Engineer: The target is a MafI family immunity protein, with this sequence: MNKLNDTLNRLIEISKVLGLNDIDLNSAREYVMHNEYGLSFDTLITQLYEYDIEINIEFYELLVQIGKVLNLDENSYSFMKELIRDGKTIPKTVKDELSIVITSLKK

The starting binder is: MSFPERALEILEAVLEAAENPEVREKVGRSDLILSKSKLRRLFSEAVKEAEPSDREVLLRIAEIGEKLAAATGYKVFAAQAKFAREKERELR

Predicted starting complex, target first:
């Protein structure tokens, strides 16, 4: 089973719950379906930032782990730190899913 | 020619195109998103690869990022301009 494929699909679904629009979500999904994991990742972070969608520290940690697998320098996604706020708008289901995904990647 | 210098040439051409309304109207949404992602990566790699001899180039890249943000309204270009300026200061 392809961990990167599964992780990106989970990141996409988390992004949906956080409020990213369906057009960008579908583009990211199509990239994953064609094994274009870097393009999917780039689409998600670029568009989450463009629409000022709040993330939390665990979301950013997931970006770090995906970035490492993609062999990206942290500067490629560190601008996403500006979206980390107090987390009050972030649903518990998102926090729970992030915990599961991050734990799975560290194994 | 250093990679930051090559990146500057590309970004100058992109800015000229972005400021030309006739060119902008030809870009579809999917191509636009890919262009933003590719340009963000170009900025990021130029900043990463910059050496002390590239400080002036970084300032020019930052100016282009600020102008692209103004012309397009896309926040990612302002973020990349900020990082370019931060790197220039680090290399002093």
């Amino acid at each position: 089973m392809n961990k990167l494929n599964d992780t990106l699909n989970r990141l996409i679904e988390i992004s949906k719950v956080l409020g990213l629009n369906d057009i960008d979500l579908n583009s990211a999904r199509e990239y994953v379906m064609h094994n274009e994991y870097g393009l999917s990742f780039d689409t998600l972070i670029t568009q989450l930032y463009e629409y000022d969608i709040e993330i939390n520290i665990e979301f950013y940690e997931l970006l770090v782990q995906i970035g490492k697998v993609l062999n990206l320098d942290e500067n490629s996604y560190s601008f996403m730190k500006e979206l980390i706020r107090d987390g009050k708008t972030i649903p518990k289901t998102v926090k729970d899913e992030l915990s599961i995904v991050i734990t799975s990647l560290k194994k | 020619m250093s990679f930051p210098e090559r990146a500057l040439e590309i970004l100058e051409a992109v800015l000229e195109a972005a400021e030309n309304p006739e060119v902008r109207e030809k870009v579809g949404r999917s191509d636009l998103i890919l262009s933003k992602s590719k340009l963000r990566r170009l900025f990021s790699e130029a900043v990463k690869e910059a050496e002390p001899s590239d400080r002036e180039v970084l300032l020019r890249i930052a100016e282009i990022g600020e102008k692209l943000a103004a012309a397009t309204g896309y926040k990612v270009f302002a973020a990349q301009a900020k990082f370019a300026r931060e790197k220039e200061r680090e290399l002093r």

Analyst: All the structures and binding effects here are computed, and it would take experiments to confirm them.

Engineer: What does Lys75Asn do to the binder?

Analyst: It comes out behind in the prediction. Lys75, in helix 5, rests against the target's Tyr49 and hydrogen-bonds through its backbone to the target's Glu50. With asparagine, the binder has no reliable placement, perhaps because the shorter side chain cannot lie along the tyrosine ring.

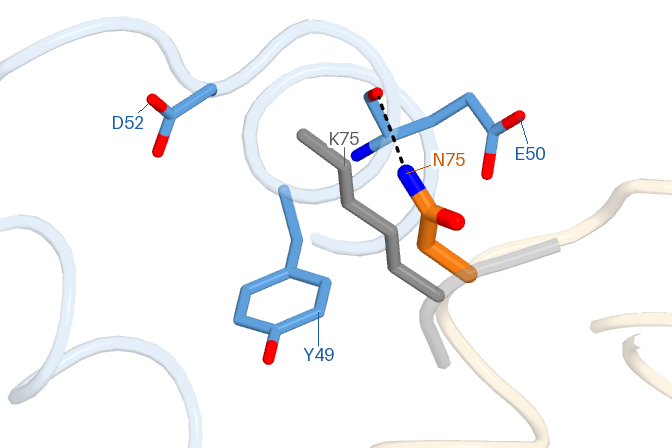
Lys75Asn is shown near target Tyr49, Glu50 and Asp52, with the old side chain gray, the new one orange and target residues blue. Only one of the repeated predictions is pictured each time, with dashes for its possible hydrogen bonds; a bond that most other predictions lack is treated as absent in the text.

Engineer: How about Arg29Trp with Ile33Met, both in helix 3?

Analyst: That design comes out about level with the start. Arg29 touches target Ile23 and forms a salt bridge with Asp24, while Ile33 sits against target Thr43 and Gln47. Neither replacement holds a steady contact, and binder Leu34 leaves target Tyr31. New contacts further along the helix, with target Leu39, Thr46 and Ser76, may compensate. Neither mutation is kept.

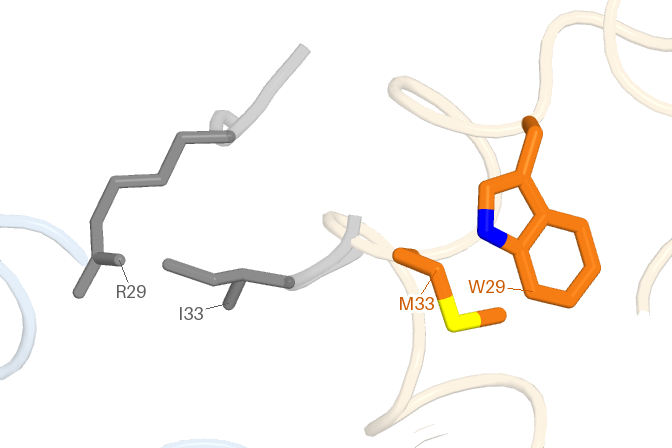
Arg29Trp and Ile33Met are shown with the old binder laid onto the new pose.

Engineer: And Tyr74Phe, in a binder loop?

Analyst: The prediction is essentially unchanged, so tyrosine stays. Either ring lies against target Glu50, suggesting the hydroxyl adds little. Elsewhere, binder Ile33 loses touch with target Gln47.

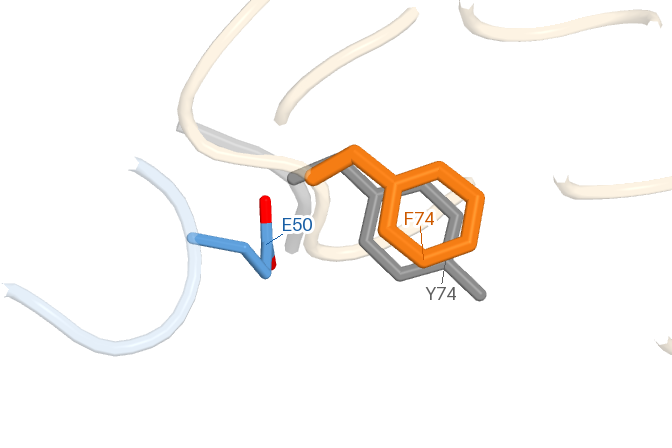
Tyr74Phe is shown beside target Glu50.

Engineer: What happens with Arg41Val and Lys75His together?

Analyst: The pair falls behind in the prediction. Arg41, in helix 3, forms a salt bridge with target Asp42, which valine cannot do, and histidine replaces the lysine lying on target Tyr49. The modelled complex becomes uncertain, and this design alone cannot separate the two effects.

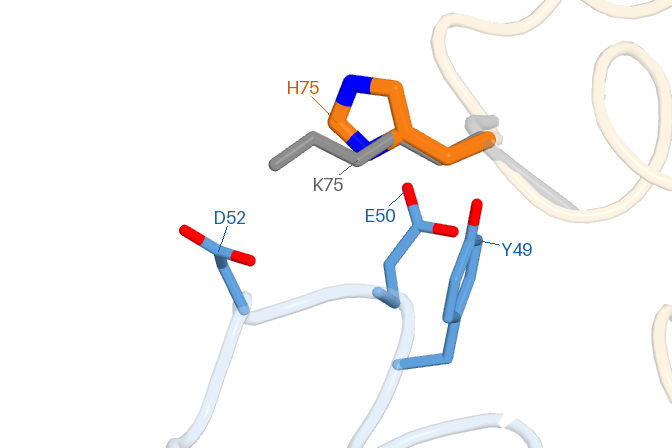
Lys75His is shown near target Tyr49, Glu50 and Asp52, with the variant laid onto the earlier pose.

Engineer: And Lys75His by itself?

Analyst: It also comes out behind, again without a dependable binding arrangement, so this mutation hurts even with Arg41 intact. Histidine and asparagine both lack lysine's long flexible chain and firm positive charge, either of which might suit the patch around target Tyr49 and Glu50.

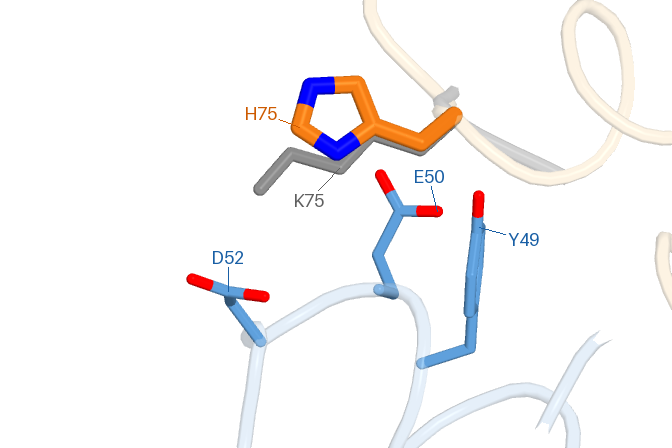
Lys75His alone is overlaid on the earlier pose, beside target Tyr49, Glu50 and Asp52.

Engineer: How does Lys38Leu with Arg41Glu fare?

Analyst: The prediction puts it behind the start. Lys38, in helix 3, has no steady partner on the target, but Arg41Glu puts a negative charge where arginine pairs with target Asp42. Repulsion is plausible, though the new complex is too uncertain to show it and the leucine may contribute.

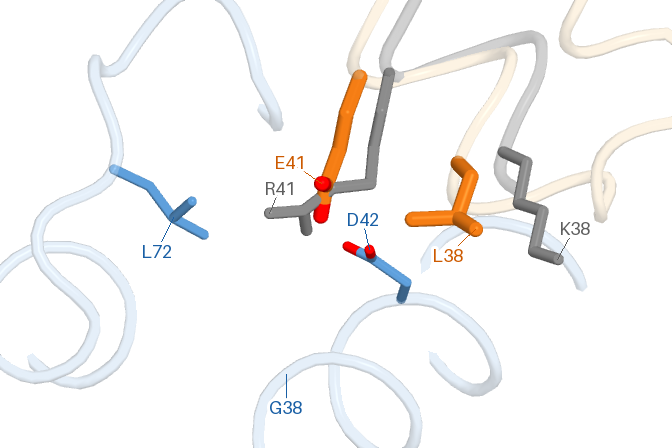
Arg41Glu and Lys38Leu are shown with target Gly38, Asp42 and Leu72.

Engineer: What if Arg41Glu is paired with Lys48Asn?

Analyst: That comes out behind too, with no trustworthy placement. The arginine that pairs with target Asp42 is gone again, as is the helix 3 lysine touching target Asp73. The recurring charge reversal is the likelier cause, but it is not isolated.

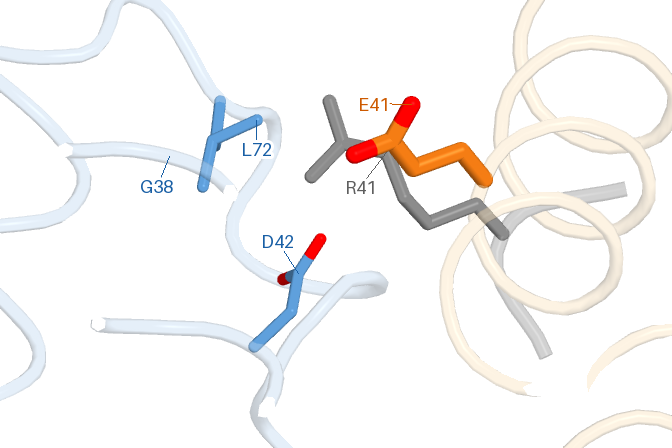
Arg41Glu is shown near target Gly38, Asp42 and Leu72.

Engineer: What about Leu34Glu and Lys75Pro?

Analyst: This design lands behind in the prediction, and its position on the target is unclear. Leu34, in helix 3, nestles against target Tyr31 and Leu39, a hydrophobic patch that probably disfavors a charge. Proline removes the lysine from target Tyr49 and constrains a backbone that bonds to Glu50. Either could be responsible.

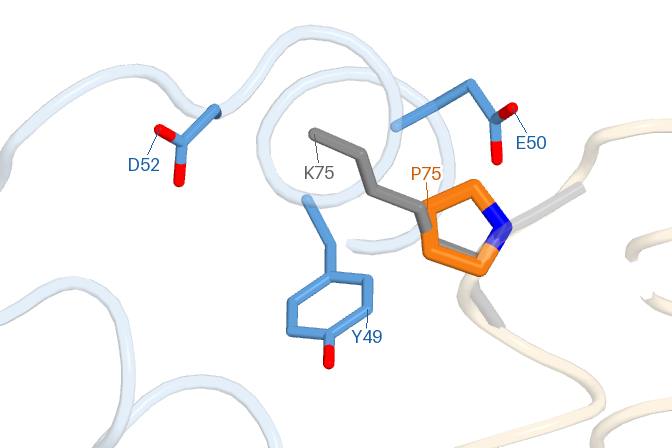
Lys75Pro is laid onto the earlier pose, near target Tyr49, Glu50 and Asp52.

Engineer: And Arg41His with Val76Gln?

Analyst: It comes out behind, so the start remains the working design. Histidine is shorter than arginine and mostly neutral, probably a poorer partner for target Asp42. Val76, in helix 5, only grazes target Tyr49, Glu50 and Phe79, and glutamine brings a larger, polar group there. No convincing complex emerges to show which matters.

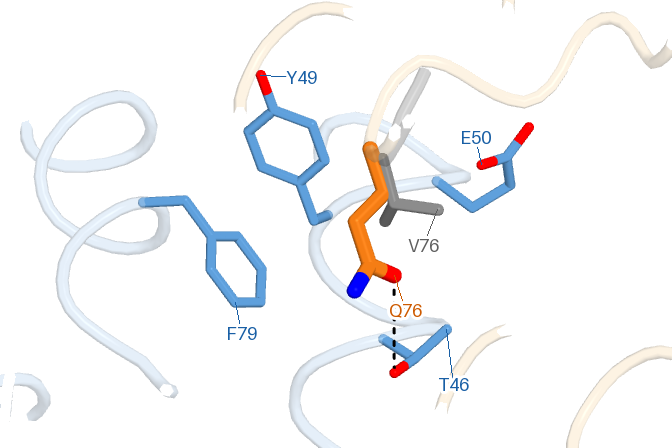
Val76Gln is shown among target Thr46, Tyr49, Glu50 and Phe79.

Engineer: What do Arg29Asn and Ser37Thr do?

Analyst: They come out roughly even with the working design and are not carried forward. Asn29 gives up the contacts with target Ile23 and Asp24. In helix 3, Ser37 hydrogen-bonds to target Asp42, whereas threonine simply rests against Asp42 and Thr46. Binder Leu34 leaves target Tyr31, but binder Arg40 bonds to target Thr46 and binder Lys75 engages target Glu50 more fully, possibly balancing the losses.

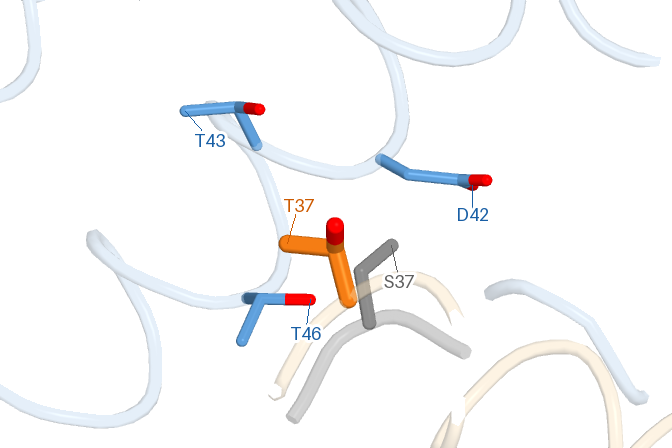
Ser37Thr is shown with target Asp42, Thr43 and Thr46.

Engineer: How does Arg40Asn, also in helix 3, compare?

Analyst: It comes out far ahead in the prediction and becomes the working design. Arg40 forms a salt bridge with target Asp42, leans on Phe79 and hydrogen-bonds to the backbone of Ser76. Asparagine keeps only the Ser76 bond. However, binder Arg41 now bonds to the backbone of target Gly38, and binder Ser44 bonds to target Asp73 and touches Ser76, although binder Leu34 loses target Tyr31. The smaller residue may let the helix settle better, which would make a salt bridge worth giving up.

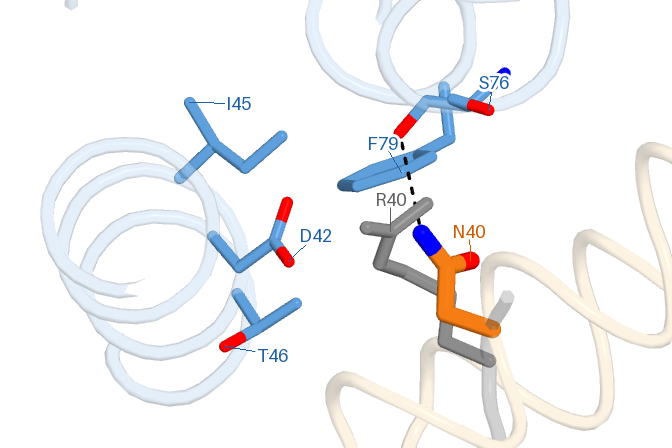
Arg40Asn is shown among target Asp42, Ile45, Thr46, Ser76 and Phe79.

Engineer: On that background, what about Ser37Thr with Glu45Arg?

Analyst: The pair comes out ahead, and both join the working design. Threonine lies against target Asp42, as serine does. Glu45, in helix 3, has no steady contact, and arginine only brushes target Asp73. The contacts explain little, though a positive charge may suit that acidic neighborhood and threonine's methyl may improve the fit.

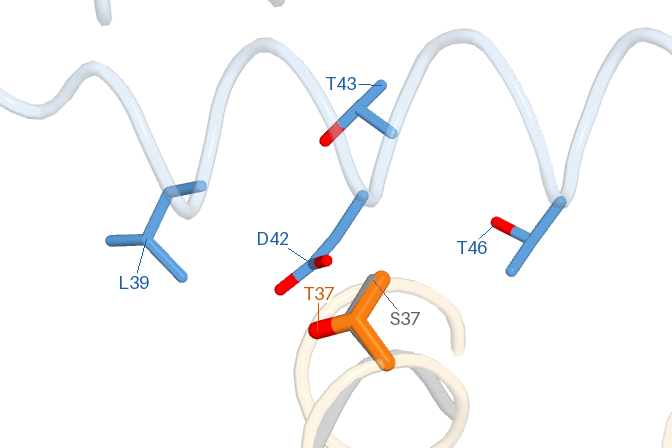
Ser37Thr is shown beside target Leu39, Asp42, Thr43 and Thr46.

Engineer: And Thr37Ser with Arg45Asn?

Analyst: In the prediction this falls behind, so Thr37 and Arg45 stay. Serine still touches target Asp42, and asparagine still just reaches target Asp73. Losing the methyl, the charge or both could account for it.

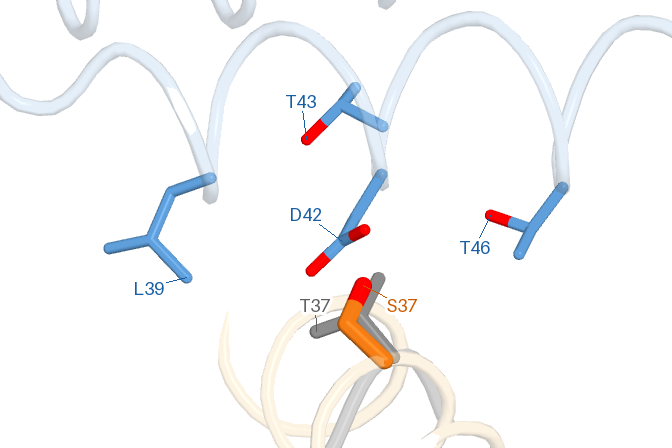
Thr37Ser is shown beside target Leu39, Asp42, Thr43 and Thr46.

Engineer: What does Asn40Arg do now?

Analyst: It comes out far behind the working design. Asn40 bonds to the backbone of target Ser76, whereas with arginine restored the binder has no reliable placement. This supports the idea that arginine is too bulky here, and asparagine stays.

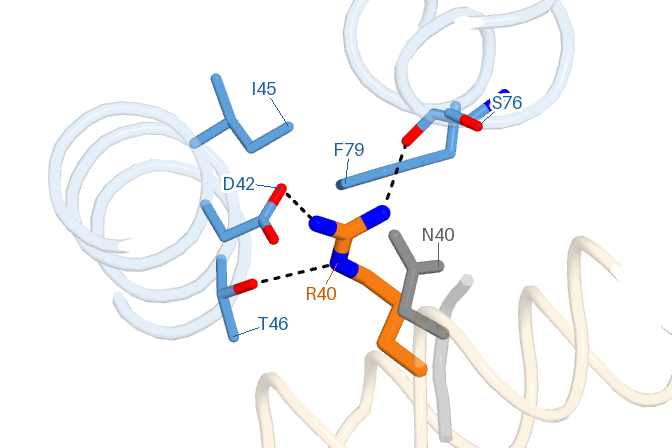
Asn40Arg is shown among target Asp42, Ile45, Thr46, Ser76 and Phe79.

Engineer: How about Phe83Gln, in helix 5?

Analyst: That design ends up behind in the prediction and is dropped. Phe83 sits against target Asn75 and Phe79. Glutamine keeps touching Asn75 and bonds to its backbone, but loses Phe79. Binder Lys75 also loses its hydrogen bond to target Tyr49, and binder Val76 its contact there. New links from binder Ser44 to target Asn75 and binder Ala79 to target Phe79 apparently do not compensate, suggesting that the aromatic packing is valuable.

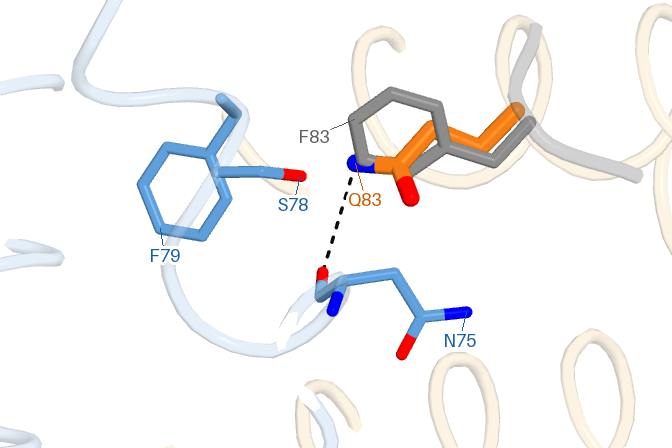
Phe83Gln is shown with target Asn75, Ser78 and Phe79.

Engineer: What about Lys48Asn with Tyr74Met?

Analyst: Together they come out ahead in the prediction, and both are kept. Lys48 forms a salt bridge with target Asp73, which asparagine trades for a hydrogen bond while staying in contact. Met74 only skims target Glu50, where tyrosine rests against it, and binder Lys36 gains a salt bridge to that glutamate, perhaps because the ring is gone. Binder Ser44 also bonds to target Asn75, and binder Ala79 meets target Phe79. Neither mutation can be credited alone.

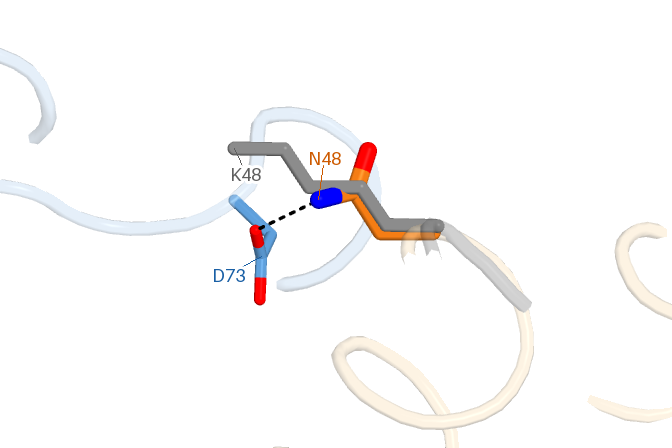
Lys48Asn is shown beside target Asp73.

Engineer: Which design is best overall?

Analyst: This working design, which comes out far ahead of the start and has a confidently predicted interface. It carries Ser37Thr, Arg40Asn, Glu45Arg, Lys48Asn and Tyr74Met.

Its sequence is: MSFPERALEILEAVLEAAENPEVREKVGRSDLILSKTKLNRLFSRAVNEAEPSDREVLLRIAEIGEKLAAATGMKVFAAQAKFAREKERELR

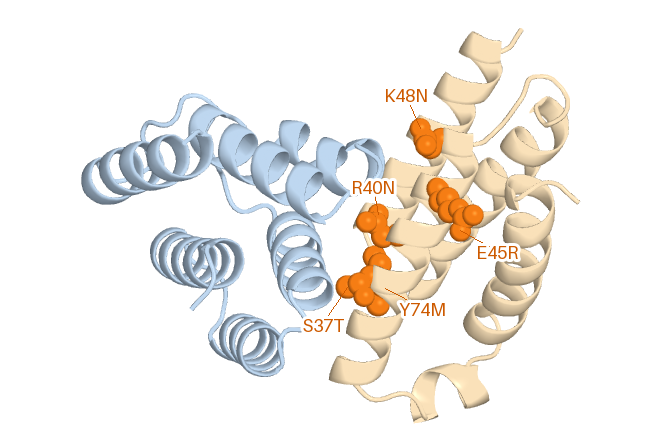
The final complex is shown with the target pale blue, the binder pale orange and the side chains that differ from the start as orange spheres.

Engineer: What does this target want from a binder?

Analyst: The predictions favor an interface carried by binder helices 3 and 5. The clearest preference is for compact, polar asparagine over arginine at position 40, bonding to the backbone of target Ser76. Around it, Arg41 pairs with target Asp42, Lys36 with target Glu50, and small Ser44 bonds to target Asn75 and Ser76. On helix 5, the predictions favor long Lys75 against target Tyr49 and Glu50, and aromatic Phe83 against target Phe79. Binder Thr37 with Arg45, and Asn48 with Met74, are supported only as pairs, while positions 29 and 33 appear tolerant. The changes to avoid are asparagine or histidine at 75 and glutamine at 83 and, on the weaker evidence of combined mutations, replacing Arg41, proline at 75 and an acid at 34.